# Reshaping a minibinder against a bacterial acyl-CoA thioesterase

The target is an acyl-CoA thioesterase from Criibacterium bergeronii, possibly a single domain of it.

Target sequence: MKKRHSSFIVMSEDLNHHRTLFVGKATMWLMETGFMTTAMYKKPEEVVCFAVNMSKFLKPVPSGAIIDYTGQVAHVGKSSVTVYIYGKTFDSDDICIEGLVTYITIDKTTRKKVAHGIVMDEPADEEEVKMRQRALKFLSNSNA

Its site combines a helical face with a neighbouring strand and nearby loops. A 79-residue minibinder meets it mainly through its first and third helices.

Starting binder: NNQSGFAMFPRYFEELQRIAMRFADGEISRAEFKREVRRAVEENSGGLEITDEDIELIFRNQLQFGRMYAEQQGIPFPQ

Co-folded model of the target and the binder:
Amino acid sequence: MKKRHSSFIVMSEDLNHHRTLFVGKATMWLMETGFMTTAMYKKPEEVVCFAVNMSKFLKPVPSGAIIDYTGQVAHVGKSSVTVYIYGKTFDSDDICIEGLVTYITIDKTTRKKVAHGIVMDEPADEEEVKMRQRALKFLSNSNA
Amino acid sequence: NNQSGFAMFPRYFEELQRIAMRFADGEISRAEFKREVRRAVEENSGGLEITDEDIELIFRNQLQFGRMYAEQQGIPFPQ
Repeated sequence: MKKRHSSFIVMSEDLNHHRTLFVGKATMWLMETGFMTTAMYKKPEEVVCFAVNMSKFLKPVPSGAIIDYTGQVAHVGKSSVTVYIYGKTFDSDDICIEGLVTYITIDKTTRKKVAHGIVMDEPADEEEVKMRQRALKFLSNSNA
Repeated sequence: NNQSGFAMFPRYFEELQRIAMRFADGEISRAEFKREVRRAVEENSGGLEITDEDIELIFRNQLQFGRMYAEQQGIPFPQ
């Protein structure tokens, strides 16, 4: 599936009391990236963010860091699109935040769920295969 | 009347985060937390059909956010 990239600078207003990136802000950026990933397939006015299926904040991120988020569609239902998103600091290959977010496609006037017609393509590499398998396992678990 | 999913998104999720933080901070009970999540979802559904299963899923996701918040704050997460 197509990849979406977004980058953010951690500013003083984005910090918690320990002066690292506030988890609320990091999660909001994650969901925004997932929304923009879905918007490559459906018009923004036809998409609603429905649920954060999983999120993990794995490493503290200092003030002034640059976080690069990457989003990619991991699964599709009839009217749902599930996106895997991860964030890395500019200076590290280690994931500092990751999540799965489900978006619902709607008719913007009636706000009823509608089929989107998006089809999963062939995975580009083993990393995408593993990502899709992780997403499916998470979605098949009631607590995932 | 909100027509764009993106335009609705920041306010809705900020409200859910505040509810989860109040629970993590011990300001509301688990039962109050679930009721407030349901209220926030229903107020922001904009006519979207929401099931009890949908509410339960969203609530579990807000529990996970609350745990991350509590960890970042260095506080224990309520039961």

The structures and binding effects here, however plausible, are computed rather than measured. Each round makes its swaps in the template, the best binder so far, which is replaced only when the prediction improves.

## Round 1: glutamine in place of Ser45, serine in place of Phe65

The binder's Ser45, in a loop, grazes target Arg111, while Phe65, on the third helix, rests against target Val23 and Gly24. Examined for binding, the variant shows a large predicted loss relative to the template.

Gln45 hydrogen-bonds to the backbone of target Cys49, but Ser65 finds no lasting partner. Glycine leaves room on a helix face for a flat ring, so losing that cover is the likelier cause.

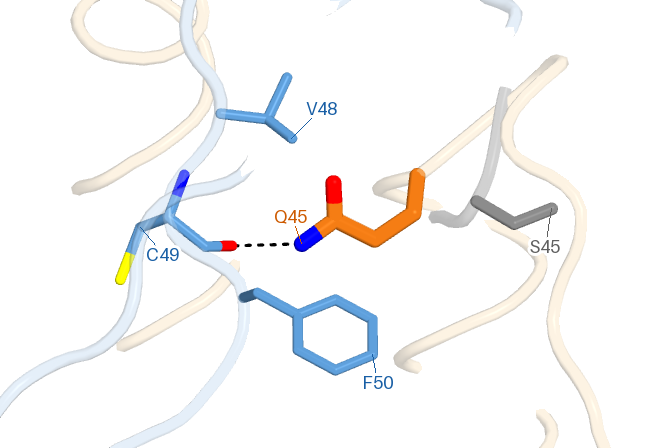
Glutamine in place of Ser45 near target Val48, Cys49 and Phe50, with the old side chain gray, the new orange and the target's residues blue. Throughout, dashed lines are the polar contacts of just the one model drawn; only those that persist from model to model count as bonds in the text.

## Round 2: tyrosine in place of Ile58, phenylalanine in place of Tyr69, tryptophan in place of Gln72

On the third helix, Ile58 brushes target Phe50 and Tyr69 leans on target Phe22. Gln72 hydrogen-bonds to target Asn16 and the backbone of Leu21 and Val23. With these swaps present, the binder's hold is expected to loosen greatly.

The model cannot place this binder reliably. Tryptophan could hardly reproduce the glutamine amide's network, though any of the swaps may contribute.

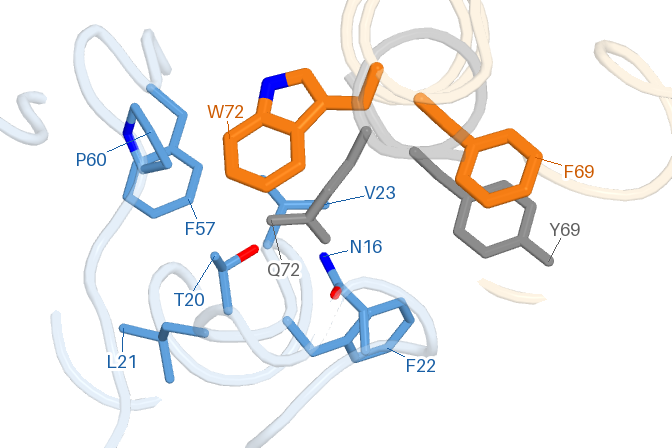
Tryptophan in place of Gln72 and phenylalanine in place of Tyr69, with target Asn16, Leu21, Phe22 and Val23.

## Round 3: tyrosine in place of Leu48, histidine in place of Met68

Leu48, in the binder's loop, touches target Phe50, and Met68, on the third helix, lies across target Val23, Ser55 and Lys56. This variant is predicted to bind less tightly than the template.

Tyr48 meets target Ile104 and Lys113 instead. His68 hydrogen-bonds to target Ser55 but gives up Val23, and those bonds may not repay the lost hydrophobic packing.

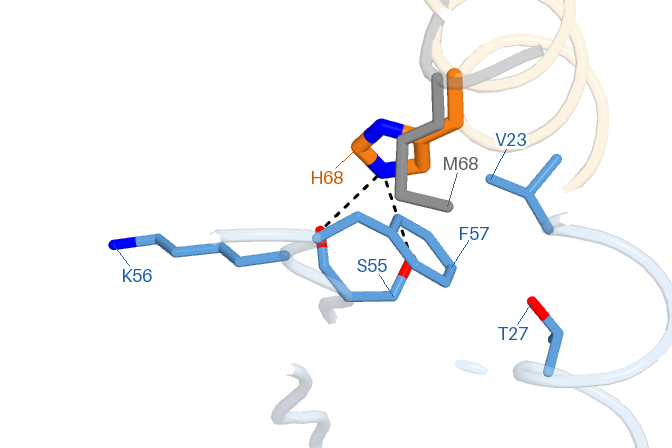
Histidine in place of Met68, with target Val23, Ser55, Lys56 and Phe57.

## Round 4: phenylalanine in place of Gly5, glutamine in place of Gly46

Gly5, early in the first helix, skims target Pro44, and the loop's Gly46 makes a backbone hydrogen bond to target Arg111. The upshot is unchanged predicted binding.

Phe5 reaches target Phe35, and Gln46 keeps the bond while settling against Arg111. These additions may be too exposed to matter.

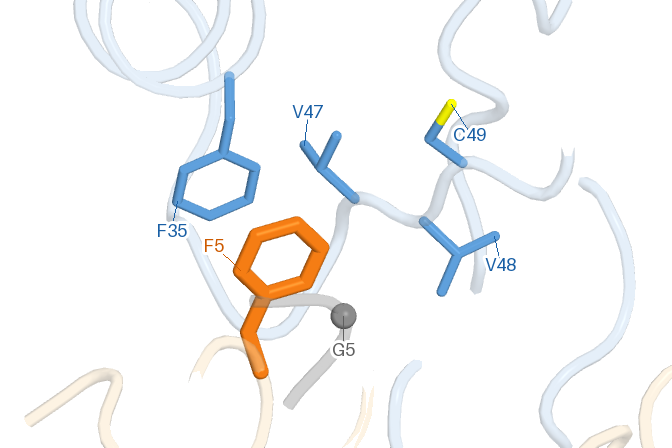
Phenylalanine in place of Gly5, with target Phe35, Val47, Val48 and Cys49.

## Round 5: tryptophan in place of Asp54, serine in place of Phe65

On the third helix, Asp54 sits against target Phe50 and Phe65 covers target Val23 and Gly24. Taking the template as baseline, the pair sharply lowers computed affinity.

No trustworthy pose emerges. Ser65 has now featured in both this loss and the first, which casts suspicion on it, although tryptophan might also crowd the strand.

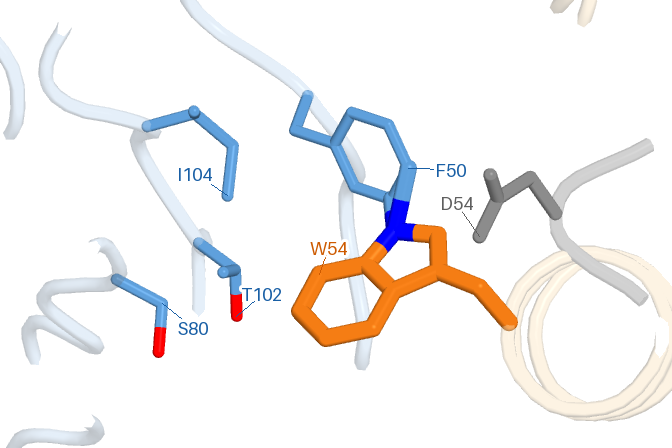
Tryptophan in place of Asp54, with target Phe50, Thr102 and Ile104.

## Round 6: tyrosine in place of Ser45, glutamate in place of Leu48, leucine in place of Asn61

Ser45 just reaches target Arg111, and Leu48 contacts target Phe50. Asn61, on the third helix, hydrogen-bonds to the backbone of target Val52. The predicted call is a loss.

Tyr45 gains packing and backbone bonds around target Phe50, and Leu61 meets target Ala51 and Asn53. However, Glu48 disengages, and the binder's Gly46 and Gln64 lose their hydrogen bonds. A charge replacing leucine beside an aromatic ring is one plausible cost.

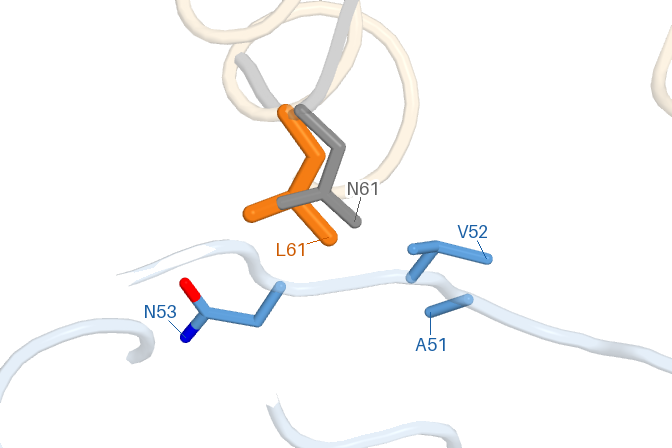
Leucine in place of Asn61, with target Ala51, Val52 and Asn53.

## Round 7: glutamine in place of Asn2, alanine in place of Gly46, threonine in place of Ile58

Asn2, at the binder's tip, has no steady partner, Gly46 bonds to target Arg111, and Ile58 grazes target Phe50. Modelled binding comes out level with the template.

All three new residues behave like the old. The bond from position 46 uses the backbone, which probably explains its tolerance of different side chains.

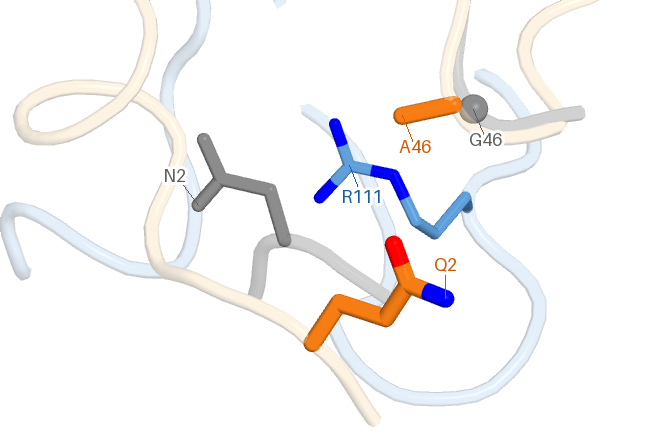
Glutamine in place of Asn2 and alanine in place of Gly46, with target Arg111.

## Round 8: asparagine in place of Gln17, histidine in place of Phe65

Gln17, on the first helix, hydrogen-bonds to the backbone of target Gly24, which Phe65 also covers. Given both swaps, the predicted grip weakens drastically.

The complex has no dependable arrangement. Asparagine may be too short for the bond, and histidine too small and polar for the patch.

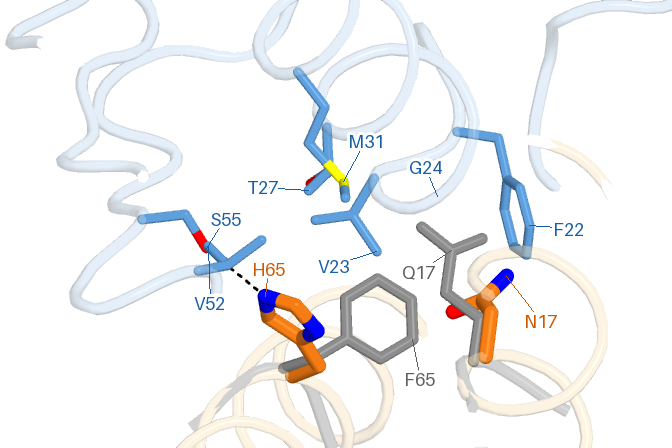
Histidine in place of Phe65 and asparagine in place of Gln17, with target Val23, Gly24 and Thr27.

## Round 9: asparagine in place of Phe9, glycine in place of Asn61

Phe9, on the first helix, contacts target Met31, Glu32 and Cys49. Asn61 lies against target Val52 and Asn53, bonding to the former's backbone. This variant is predicted to bind more tightly, and it becomes the template.

Asn9 has no steady partner and Gly61 hardly reaches target Val52, while Phe65 adds target Thr27. Removing bulk may let the helices seat differently, but the contacts do not really explain the gain.

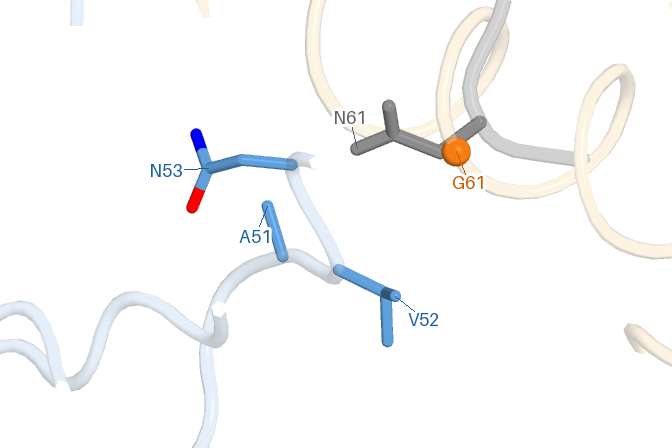
Glycine in place of Asn61, with target Ala51, Val52 and Asn53.

## Round 10: leucine in place of Phe13, leucine in place of Ser45

Phe13, on the first helix, presses on target Met28, Met31 and Cys49. Ser45 now makes a backbone bond to target Arg111. The bottom line is improved predicted binding, so both swaps carry forward.

Leu13 keeps both methionines and reaches target Val52, Leu45 settles on target Phe50, and the binder's Tyr12 bonds to that residue's backbone. Better hydrophobic fit plausibly outweighs losses that include the salt bridge from binder Asp54 to target Lys113.

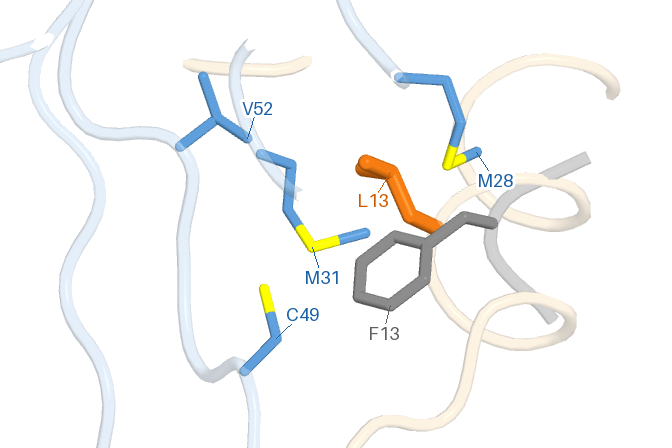
Leucine in place of Phe13, with target Met28, Met31, Cys49 and Val52.

## Round 11: arginine in place of Glu14, valine in place of Gln62

Glu14, on the first helix, lies against target Met28, and Gln62, on the third, skims target Val52. Computed affinity stays at the template's level.

Arg14 only brushes the methionine and Val62 loses touch. Tolerance of a charge reversal suggests that position 14 is peripheral.

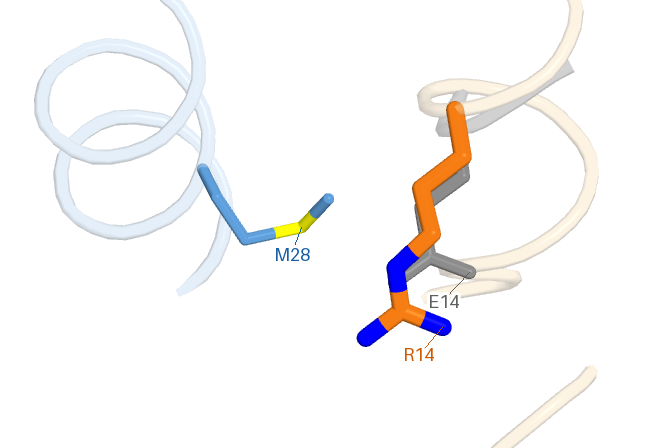
Arginine in place of Glu14, with target Met28.

## Round 12: tyrosine in place of Ala7, threonine in place of Gln73

Ala7, on the first helix, meets target Phe35 and Pro44. Gln73, on the third, hydrogen-bonds to target His17. The prediction calls this no change.

Tyr7 keeps the same partners, and Thr73 touches the histidine without bonding. That bond may be worth little if water competes for it.

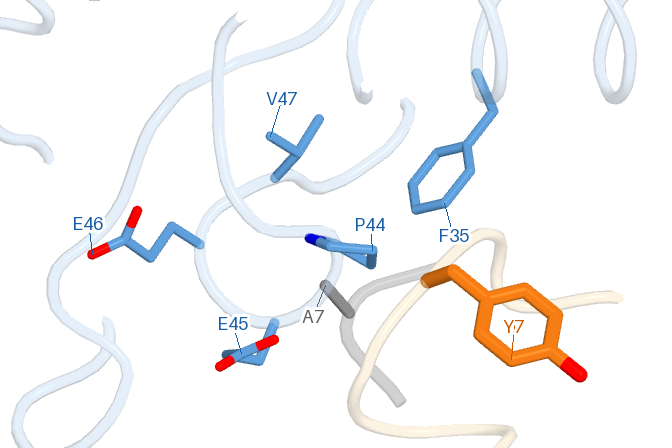
Tyrosine in place of Ala7, with target Phe35, Pro44 and Glu45.

## Round 13: glutamine in place of Leu57, tyrosine in place of Phe65

Leu57, on the third helix, lightly touches target Phe50, Ala51, Asn53 and Ser142. Phe65 covers target Val23, Gly24 and Thr27. The variant's modelled binding matches the template's.

Gln57 remains marginal, and Tyr65 still covers Val23 and Gly24. Set beside serine and histidine, this suggests that a six-membered aromatic ring is what counts.

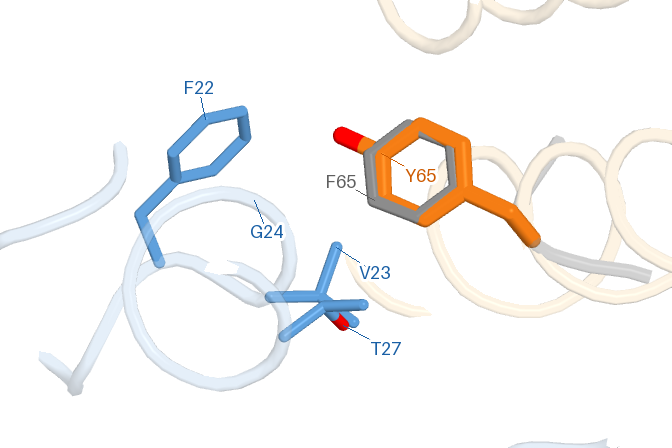
Tyrosine in place of Phe65, with target Val23, Gly24 and Thr27.

## Round 14: valine in place of Met8, glutamate in place of Tyr69

Met8, on the first helix, contacts target Met31, Glu32 and Phe35, while Tyr69 rests on target Phe22. With these swaps, the hold is predicted to slacken greatly.

Val8 no longer reaches Met31, and both Glu69 and the binder's Met21 are off Phe22. Uncovering that ring and bringing a charge nearby seems the likelier problem.

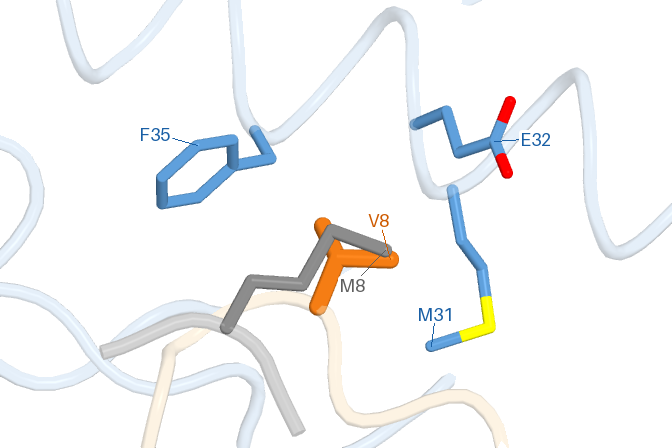
Valine in place of Met8, with target Met31, Glu32 and Phe35.

## Round 15: tyrosine in place of Ala7, phenylalanine in place of Gln64

Ala7 touches target Phe35 and Pro44. Gln64, on the third helix, lies along target Met54 and Ser55 and bonds to the serine's backbone. This variant is expected to bind about as tightly as the template.

Tyr7 adds target Glu45 and Phe64 spreads over target Asn53 to Ser55, but the binder's Tyr12 and Leu45 lose their links to target Phe50. Gains and losses may cancel.

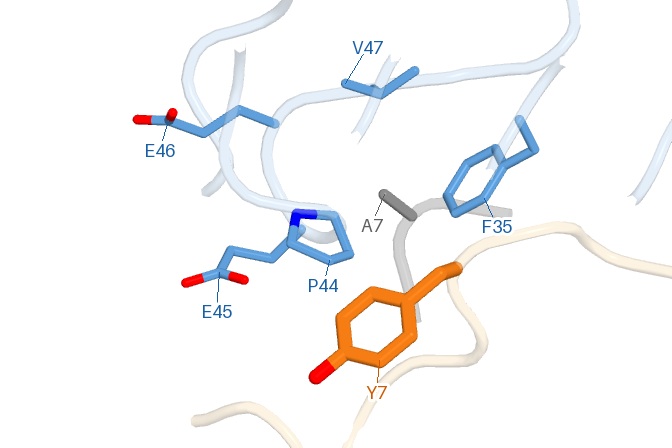
Tyrosine in place of Ala7, with target Phe35, Pro44 and Glu45.

## Round 16: asparagine in place of Gly5, valine in place of Pro10, valine in place of Ile58

On the first helix, Gly5 now has no steady partner and Pro10 grazes target Met28. Ile58 sits on target Phe50 and Ala51. The net result is better predicted binding, giving a new template.

Asn5 hydrogen-bonds to target Arg111 and the backbone of Pro44 and Glu45. Val10 lies against target Met28, Val58 keeps its partners, and the binder's Asn9 now bonds to the backbone of target Cys49. Replacing proline restores a backbone NH and may help reseat the helix, though no swap is tested alone.

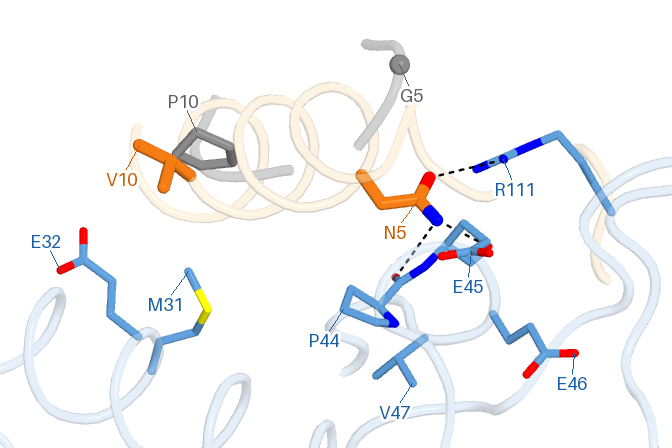
Asparagine in place of Gly5 and valine in place of Pro10, with the old binder laid onto the new pose beside target Pro44, Glu45 and Arg111.

## Round 17: isoleucine in place of Met8, isoleucine in place of Met68

Met8 now only skims target Val48 and Arg111, while Met68 spans target Val23 and Ser55 to Phe57. Predicted affinity holds at baseline.

Ile8 stays marginal, and Ile68 contacts target Val23, Met54 and Phe57. Unlike histidine, it preserves hydrophobic cover on Val23, which may suffice.

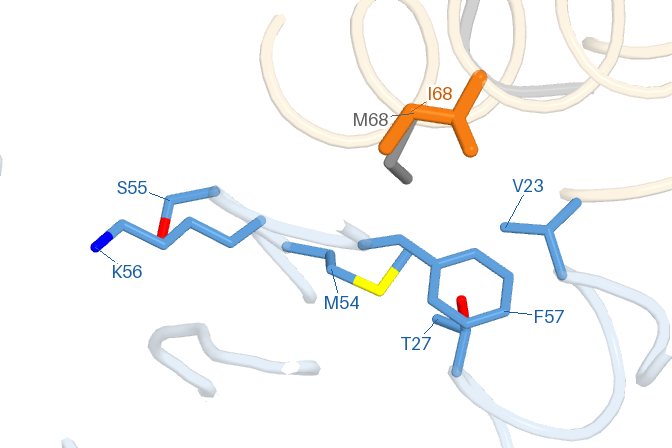
Isoleucine in place of Met68, with target Val23, Met54 and Phe57.

## Round 18: alanine in place of Phe6, phenylalanine in place of Leu57

Phe6, on the first helix, touches target Glu32 and Phe35, and Leu57 brushes target Phe50. The computed verdict is no change.

Ala6 retains only Phe35, while Phe57 of the binder gains target Phe50, Ala51 and Leu139. Either the effects offset or neither position matters much.

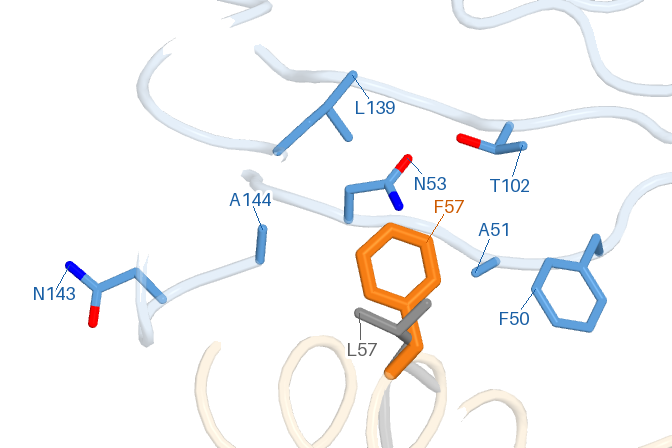
Phenylalanine in place of Leu57, with target Phe50, Ala51 and Leu139.

## Round 19: methionine in place of Gln62, alanine in place of Gln64, isoleucine in place of Met68

Gln62 grazes target Val52, Gln64 bonds to the backbone of target Ser55, and Met68 spans target Val23 and Ser55 to Phe57. Binding is predicted to be on a par with the template.

Met62 and Ala64 make only glancing contact, and Ile68 again finds target Val23, Met54 and Phe57. The bond from Gln64 appears dispensable.

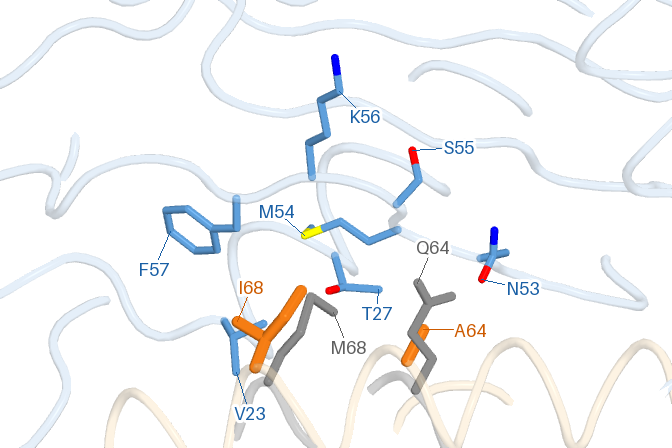
Isoleucine in place of Met68 and alanine in place of Gln64, with target Val23, Met54, Ser55 and Phe57.

## The resulting binder

The best design comes from round 16 and carries Asn5, Asn9, Val10, Leu13, Leu45, Val58 and Gly61. Its interface is confidently modelled, and its predicted binding is far better than the starting binder's.

Final binder: NNQSNFAMNVRYLEELQRIAMRFADGEISRAEFKREVRRAVEENLGGLEITDEDIELVFRGQLQFGRMYAEQQGIPFPQ

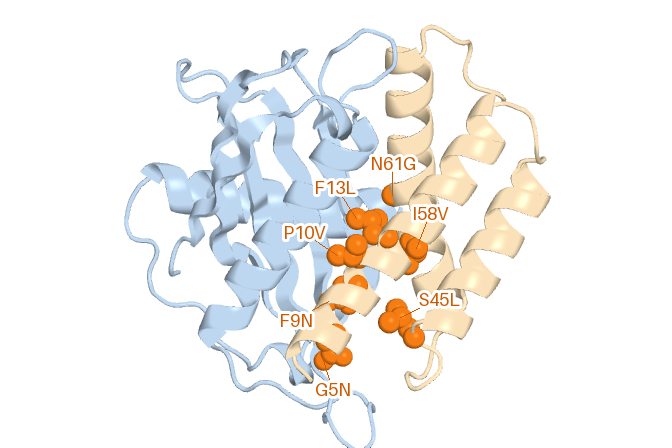
The whole final complex, target pale blue and binder pale orange, with side chains that differ from the start as orange spheres.

## What this target wants

The predictions favor firm cover over target Phe22, Val23 and Gly24: phenylalanine or tyrosine at binder position 65, methionine or isoleucine at 68, and tyrosine at 69, flanked by the hydrogen-bonding Gln17 and Gln72.

Along the first helix, they favor modest aliphatic side chains at 10 and 13 against target Met28, with asparagines at 5 and 9 and Tyr12 bonding to exposed target backbone. Leucines at 45 and 48 and valine at 58 suit the hydrophobic strand surface around target Phe50 and Ile104, while glycine at 61 accompanies a predicted gain.

Extra bulk at 7, 57 or 64 brings no predicted benefit. The swaps to avoid are serine or histidine at 65, histidine at 68, glutamate at 48 or 69, and tryptophan at 54 or 72, although each was tried only alongside other changes.